Q: A tyrosine on one strand of the target, a glyoxalase/bleomycin resistance/dioxygenase superfamily protein from Mycolicibacterium, meets several side chains of an 89-residue minibinder. How is the interface arranged around it?

Target: MTAILNAEDLYHTGVVVADLDAAMARLSAIGGYEWTAPLEFSLPVRIADTDRTVDFRFAYSLQAPHLELVQQIPGTIWTPVPGNAAHHLGYFVDDVAAVSERLAAAGFEREACVVGEGGAAAAFAYHIDAGACASRSWSGHCSATSAPSSSRTDRSS

Starting binder: DDDFDFDKLDEGGNPIFVLLARQALALIRFVKNRRQRRKILKTFLDVFEDLREDYGGEESGEDFDEIYDFFLKLYEDEEEEERRRRRRR

A: That is Tyr60. The binder's first helix covers it and target His66, while the second lies along target Leu39 and Phe41. All structures and effects on binding here are computed, not measured. Each variant is compared with the baseline, the best design so far.

Q: Is Arg22Glu + Leu27Met favourable for binding?

A: It is predicted to be unfavourable. In the baseline's first helix, Arg22 rests on target Phe92, and Leu27 on target Phe41 and Leu43. The variant cannot be placed reliably, and neither mutation can be singled out.

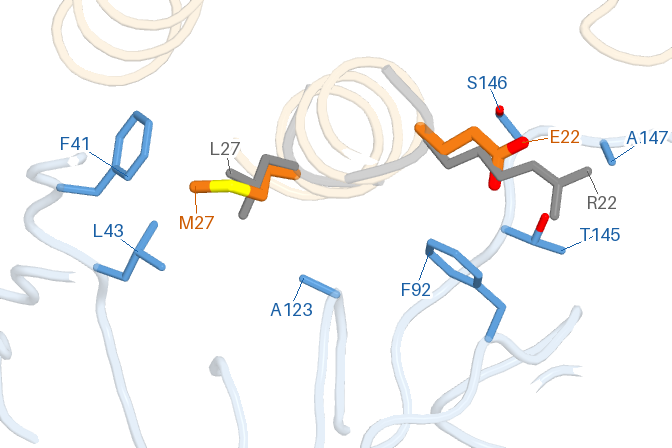
Arg22Glu + Leu27Met near target Phe41, Leu43 and Phe92, with old side chains gray, new ones orange and target residues blue. These views use one predicted model apiece and draw its polar contacts as dashes; the description keeps to bonds found in a majority of the models.

Q: What consequence does Asp7Met + Asn14Thr + Leu51Phe have?

A: Modelled binding becomes weaker. Binder loop residues Asp7 and Asn14 hydrogen-bond to target Ser150 and His66, the latter through backbone, and Leu51 meets target Leu62. Where their replacements sit is uncertain.

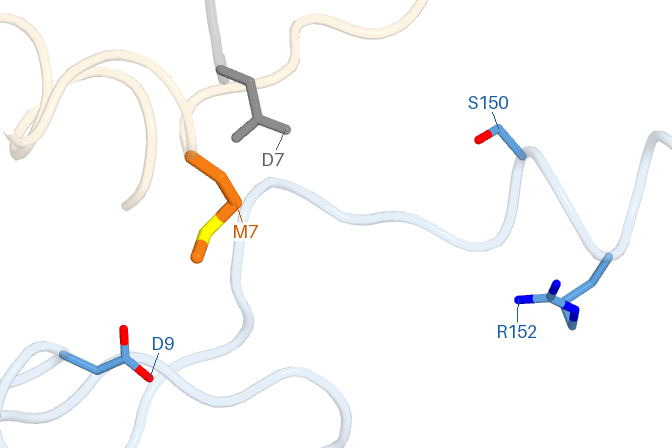
Asp7Met beside target Ser150 and Arg152.

Q: Does Phe4Tyr + Val47Gln compromise binding?

A: No, it's a predicted improvement and becomes the baseline. On the second helix, Val47 lies against target Thr36 and Leu39. Glutamine keeps the Leu39 contact and hydrogen-bonds to the backbone of target Ala37, which valine's side chain cannot do. Binder Tyr4 only grazes target Ser146, though the two contributions are not separated.

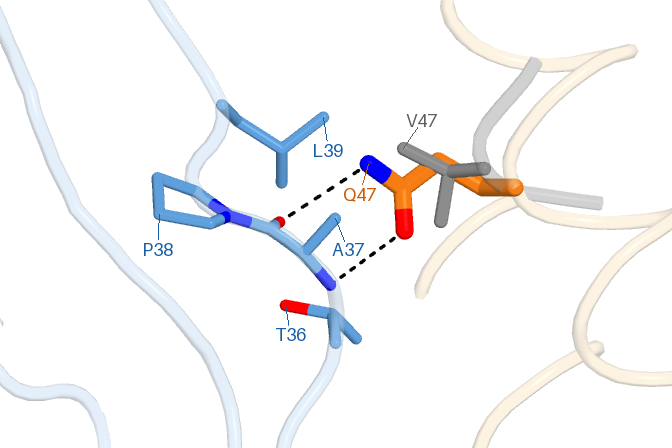
Val47Gln beside target Thr36, Ala37 and Leu39.

Q: Does binding rise after Arg22Phe + Gln47Glu?

A: No, it is predicted to fall sharply, and no dependable arrangement emerges. Glutamate cannot donate a hydrogen bond to the backbone of target Ala37, and a rigid ring may fit target Phe92 less well than flexible arginine. Either could be responsible.

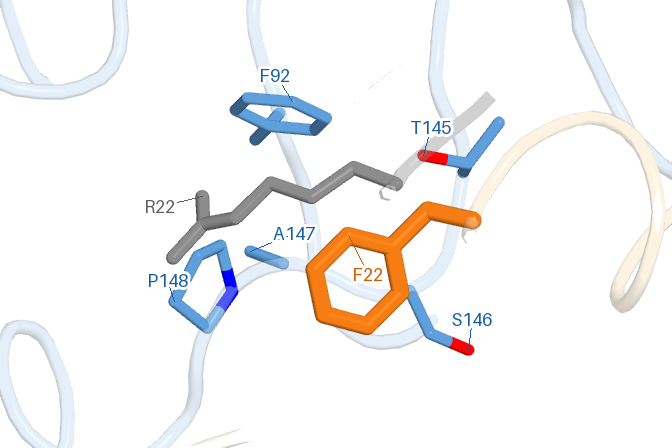
Arg22Phe near target Phe92 and Ser146.

Q: Is Thr43Asn + Tyr55Phe favourable or unfavourable?

A: Strongly unfavourable, by prediction. On the second helix, Thr43 leans on target Phe41, while Tyr55 has no lasting target contact. The variant's placement is too uncertain to explain the loss.

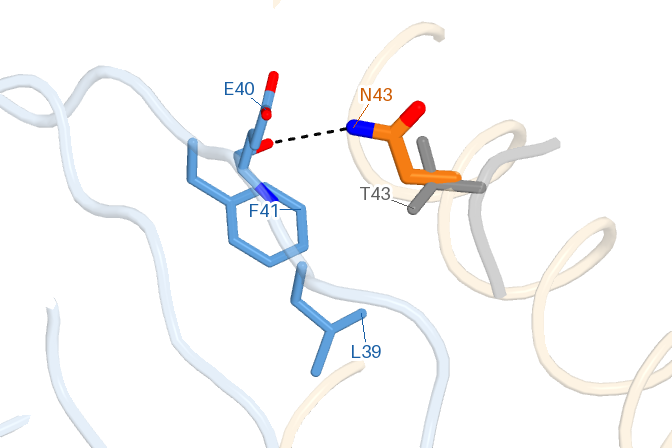
Thr43Asn beside target Leu39, Glu40 and Phe41.

Q: What does Phe44Tyr do to binding?

A: Predicted binding becomes stronger, and the mutation is kept. Both rings sit against target Leu39 and Phe41. The added hydroxyl is the only difference, but the contacts don't reveal why it helps.

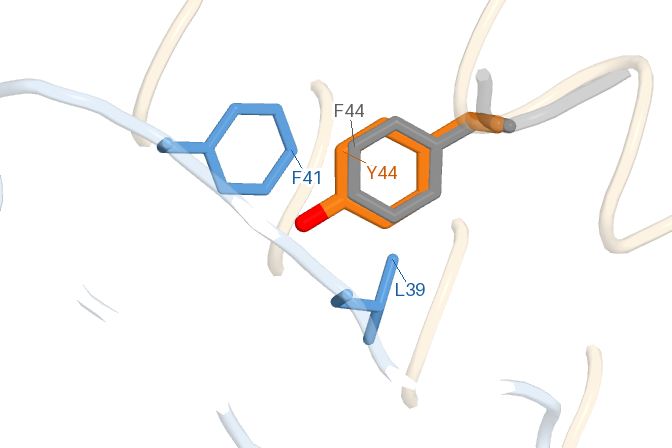
Phe44Tyr beside target Leu39 and Phe41.

Q: Does Arg22Thr + Ala26Glu + Arg29Lys compromise binding?

A: Yes, severely, in the model. Binder positions 22 and 26 still touch target Phe92 and Ser146. However, Arg29 hydrogen-bonds to target Ser146 and the Ala147 backbone and lies against Pro148, and lysine retains none of this. Arginine's broad, branched tip may matter, although the other mutations could share the blame.

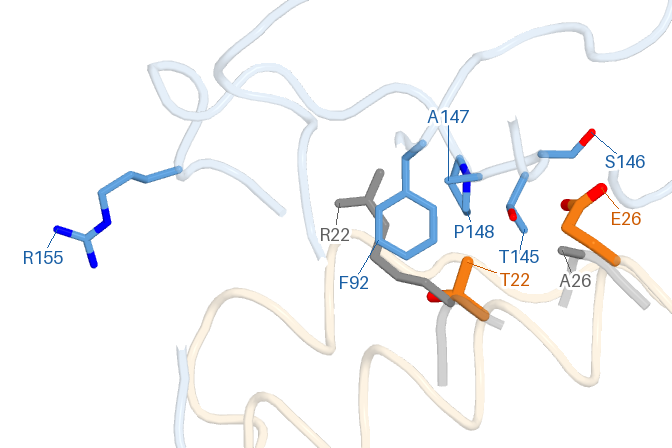
Arg22Thr + Ala26Glu near target Phe92, Ser146 and Pro148.

Q: Does binding go up with Asp7Ser + Gln23Phe?

A: No, computed binding falls steeply. Binder Gln23 hydrogen-bonds to target Tyr60; phenylalanine gives that up to meet target Phe58, Phe124 and Thr145. Ser7 also loses aspartate's hydrogen bonds to the target loop from Ser150 to Arg152. The new nonpolar contacts apparently don't compensate.

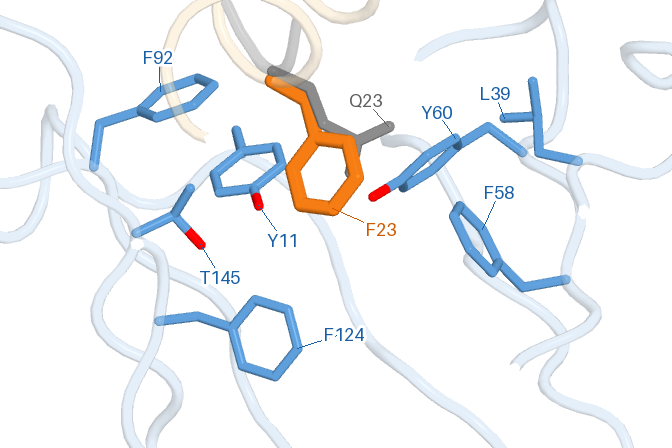
Gln23Phe among target Phe58, Tyr60, Phe124 and Thr145.

Q: Is Phe30Ala + Thr43Lys favourable?

A: Favourable, according to the prediction, and both join the baseline. Binder Lys43 keeps threonine's contact with target Phe41 and reaches the backbone of target Glu40 with a hydrogen bond. Ala30 sits against target Ala122 and Ala123, where phenylalanine meets Val114 and Ala122. The added bond, the reduced bulk or both may help.

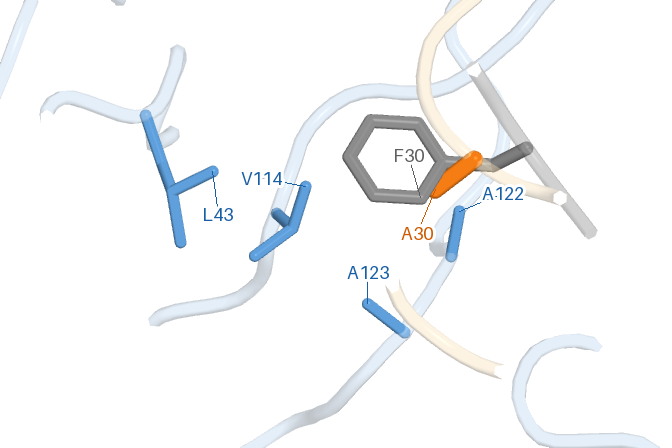
Phe30Ala near target Val114, Ala122 and Ala123.

Q: What follows from Asp7Ser + Leu19Ile + Gln23Lys?

A: Predicted binding is essentially unchanged, so the baseline stays. Ile19 covers target Tyr11, Tyr60 and His66 as leucine does, and Ser7 bonds to target Asp154 instead of Ser150. Lys23 preserves the Tyr60 hydrogen bond and adds a salt bridge to target Glu68, without net gain. Since Asp7Ser is tolerated here, Gln23Phe looks the likelier cause of the earlier fall.

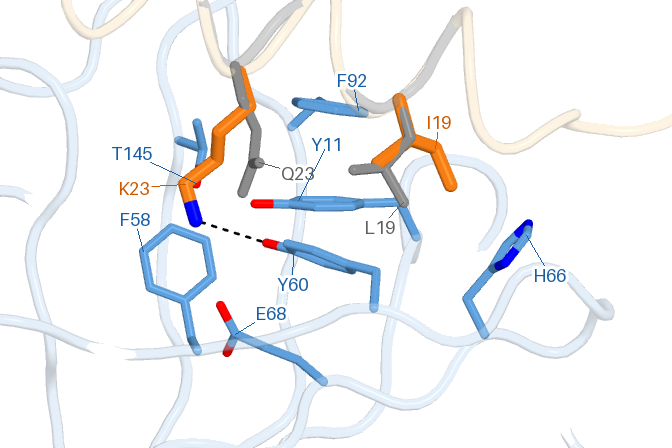
Gln23Lys + Leu19Ile among target Tyr11, Tyr60, His66 and Glu68.

Q: Is binding compromised by Asp7Ser + Leu27Val + Lys32Ser?

A: No, it's a modelled improvement, and all three are carried forward. The smaller Val27 still reaches target Phe41 and Leu43. Yet the binder loses Asp7's bond to target Ser150, Lys32's salt bridge to target Glu117, and the contacts of Leu20 and Lys43 with target Thr36 and Phe41. These changes don't explain the gain.

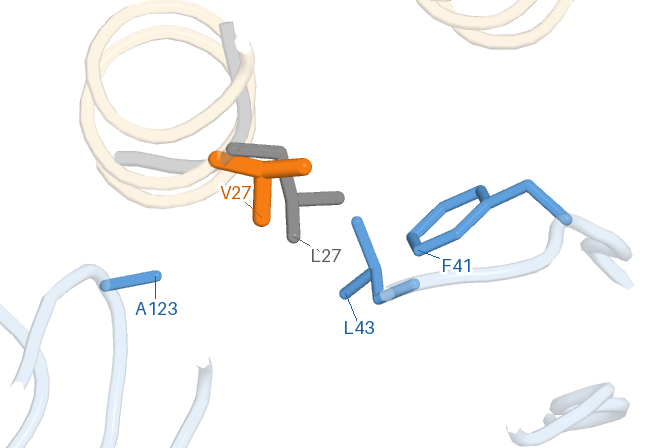
Leu27Val beside target Phe41 and Leu43.

Q: Does binding rise after Asp1Ser + Asp3Glu + Tyr44Phe?

A: No, a large drop is predicted. Binder Asp1 and Asp3 both touch target Arg152, Asp1 with a salt bridge, and their replacements let go. Gln36 also loses its bond to the backbone of target Ser42. Phe44 still meets target Leu39 and Phe41, but it undoes an earlier gain, which probably contributes.

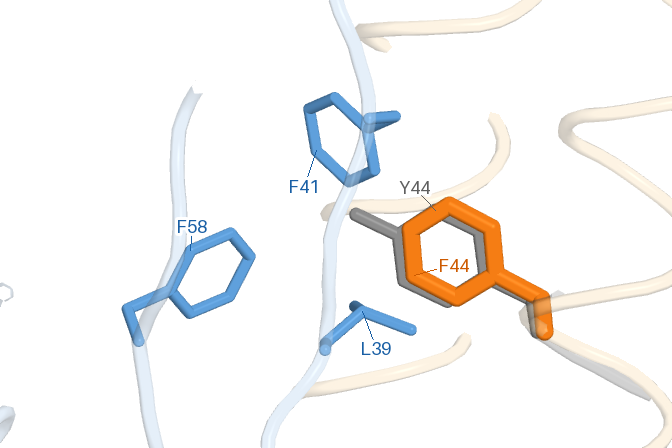
Tyr44Phe near target Leu39, Phe41 and Phe58.

Q: Is Asp1Gln favourable or unfavourable?

A: Neither; it looks neutral in the model and isn't kept. The salt bridge to target Arg152 disappears, but so does the closeness to like-charged target Asp154, so the effects may cancel. Losing Asp1 alone therefore seems unlikely to explain the previous drop.

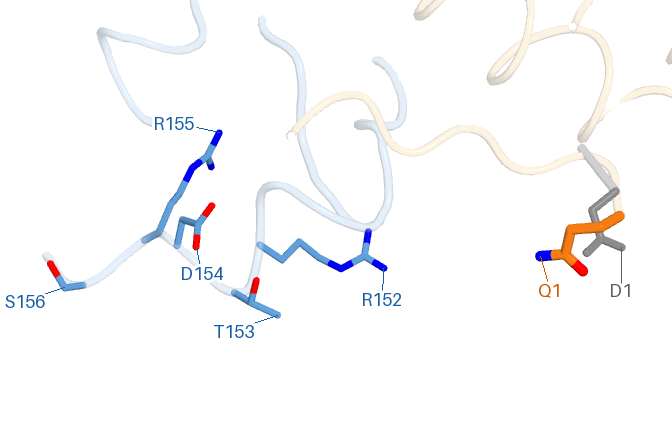
Asp1Gln near target Arg152 and Asp154.

Q: What consequence does Asp54Glu have?

A: Practically none is predicted, and the baseline stands. On the second helix, Asp54 just brushes target Leu62. The longer glutamate approaches the negative charge of target Glu34, and binder Ala26 loses touch with target Ser146, at no evident cost.

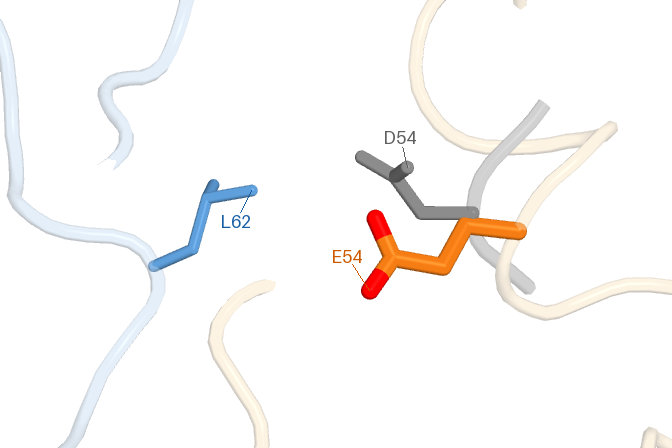
Asp54Glu beside target Leu62.

Q: Does Val18Ile + Gln23Lys + Val31Tyr compromise binding?

A: Yes, the computed loss is large. Binder position 18 stays clear of the target, and Lys23 again engages target Tyr60 and Glu68, though without glutamine's Phe58 contact. Where Val31 skims target Leu43, tyrosine presses on Leu43 and Pro44 and bonds to the Ser42 backbone. Meanwhile binder Gln36 loses its own bond there, and Ala30 leaves target Ala122 and Ala123. With Lys23 tolerated earlier, the bulky tyrosine may be displacing its neighbours, but it isn't tested alone.

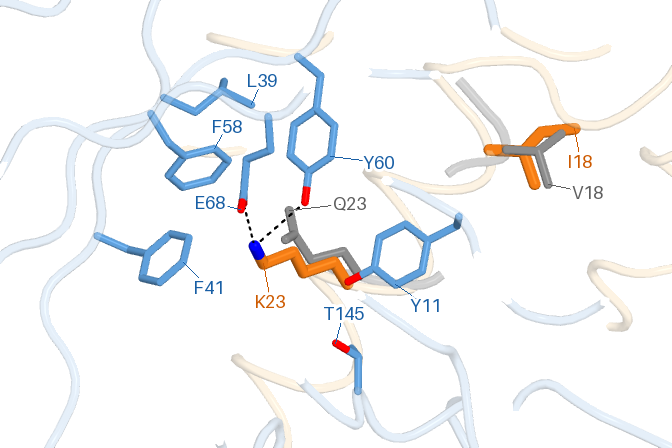
Gln23Lys + Val18Ile near target Phe58, Tyr60 and Glu68.

Q: Does binding increase with Asp3Glu + Ala30Val?

A: No, it is expected to fall. Glu3 trades target Arg152 for a salt bridge with Arg155, and Val30 adds target Val114 to alanine's contacts. Elsewhere, binder Leu20 and Gln47 gain contacts, but Ile16 leaves target Tyr60 and Val27 leaves target Leu43. Extra bulk at position 30 might shift the helix, though Glu3 could also matter.

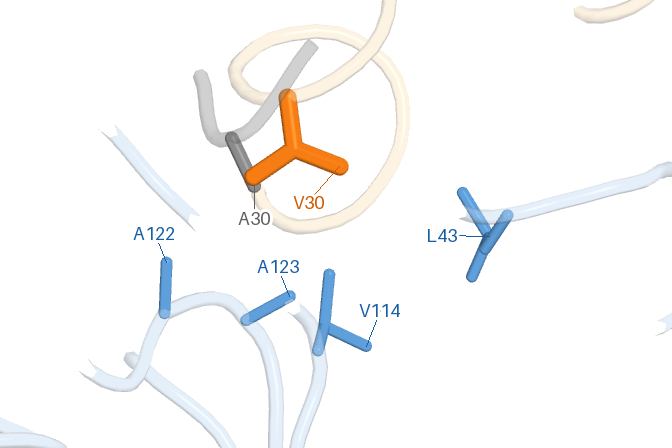
Ala30Val among target Leu43, Val114, Ala122 and Ala123.

Q: Which design comes out best overall?

A: The one carrying Phe4Tyr + Asp7Ser + Leu27Val + Phe30Ala + Lys32Ser + Thr43Lys + Phe44Tyr + Val47Gln. It is predicted to bind far better than the start, with a confidently modelled interface.

Its sequence: DDDYDFSKLDEGGNPIFVLLARQALAVIRAVSNRRQRRKILKKYLDQFEDLREDYGGEESGEDFDEIYDFFLKLYEDEEEEERRRRRRR

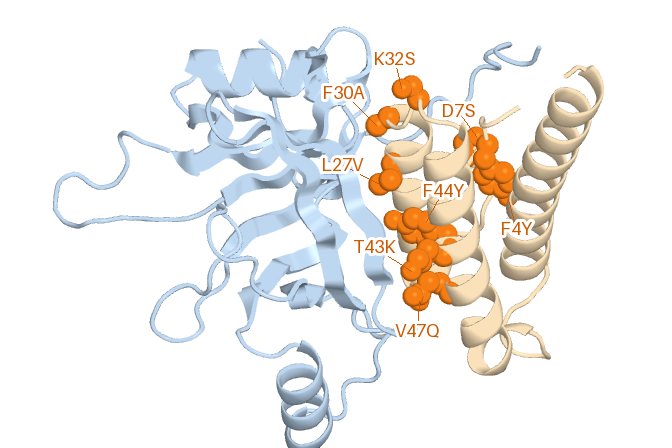
The whole final complex, with the target pale blue, the binder pale orange and side chains that differ from the start as orange spheres.

Q: What does this target want from a binder?

A: On the first helix, the predictions favour aliphatic side chains at 16 and 19 over target Tyr60 and His66, and a hydrogen-bonding partner for Tyr60 at 23, such as glutamine. The best design has compact Val27 against target Phe41 and Leu43 and small Ala30 against target Ala122 and Ala123, and it retains Arg22 and Arg29 by target Phe92 and Pro148.

On the second helix, they favour tyrosine at 44 against target Leu39 and Phe41, the only gain traced to a single mutation. Around it, long polar side chains reach the target's backbone: Gln36 to Ser42, Lys43 to Glu40 and Gln47 to Ala37.

Although the evidence comes from combined mutations, the predictions argue against replacing binder Arg22 or Arg29, and against phenylalanine at 23, added bulk at 30 or 31, and glutamate at 47.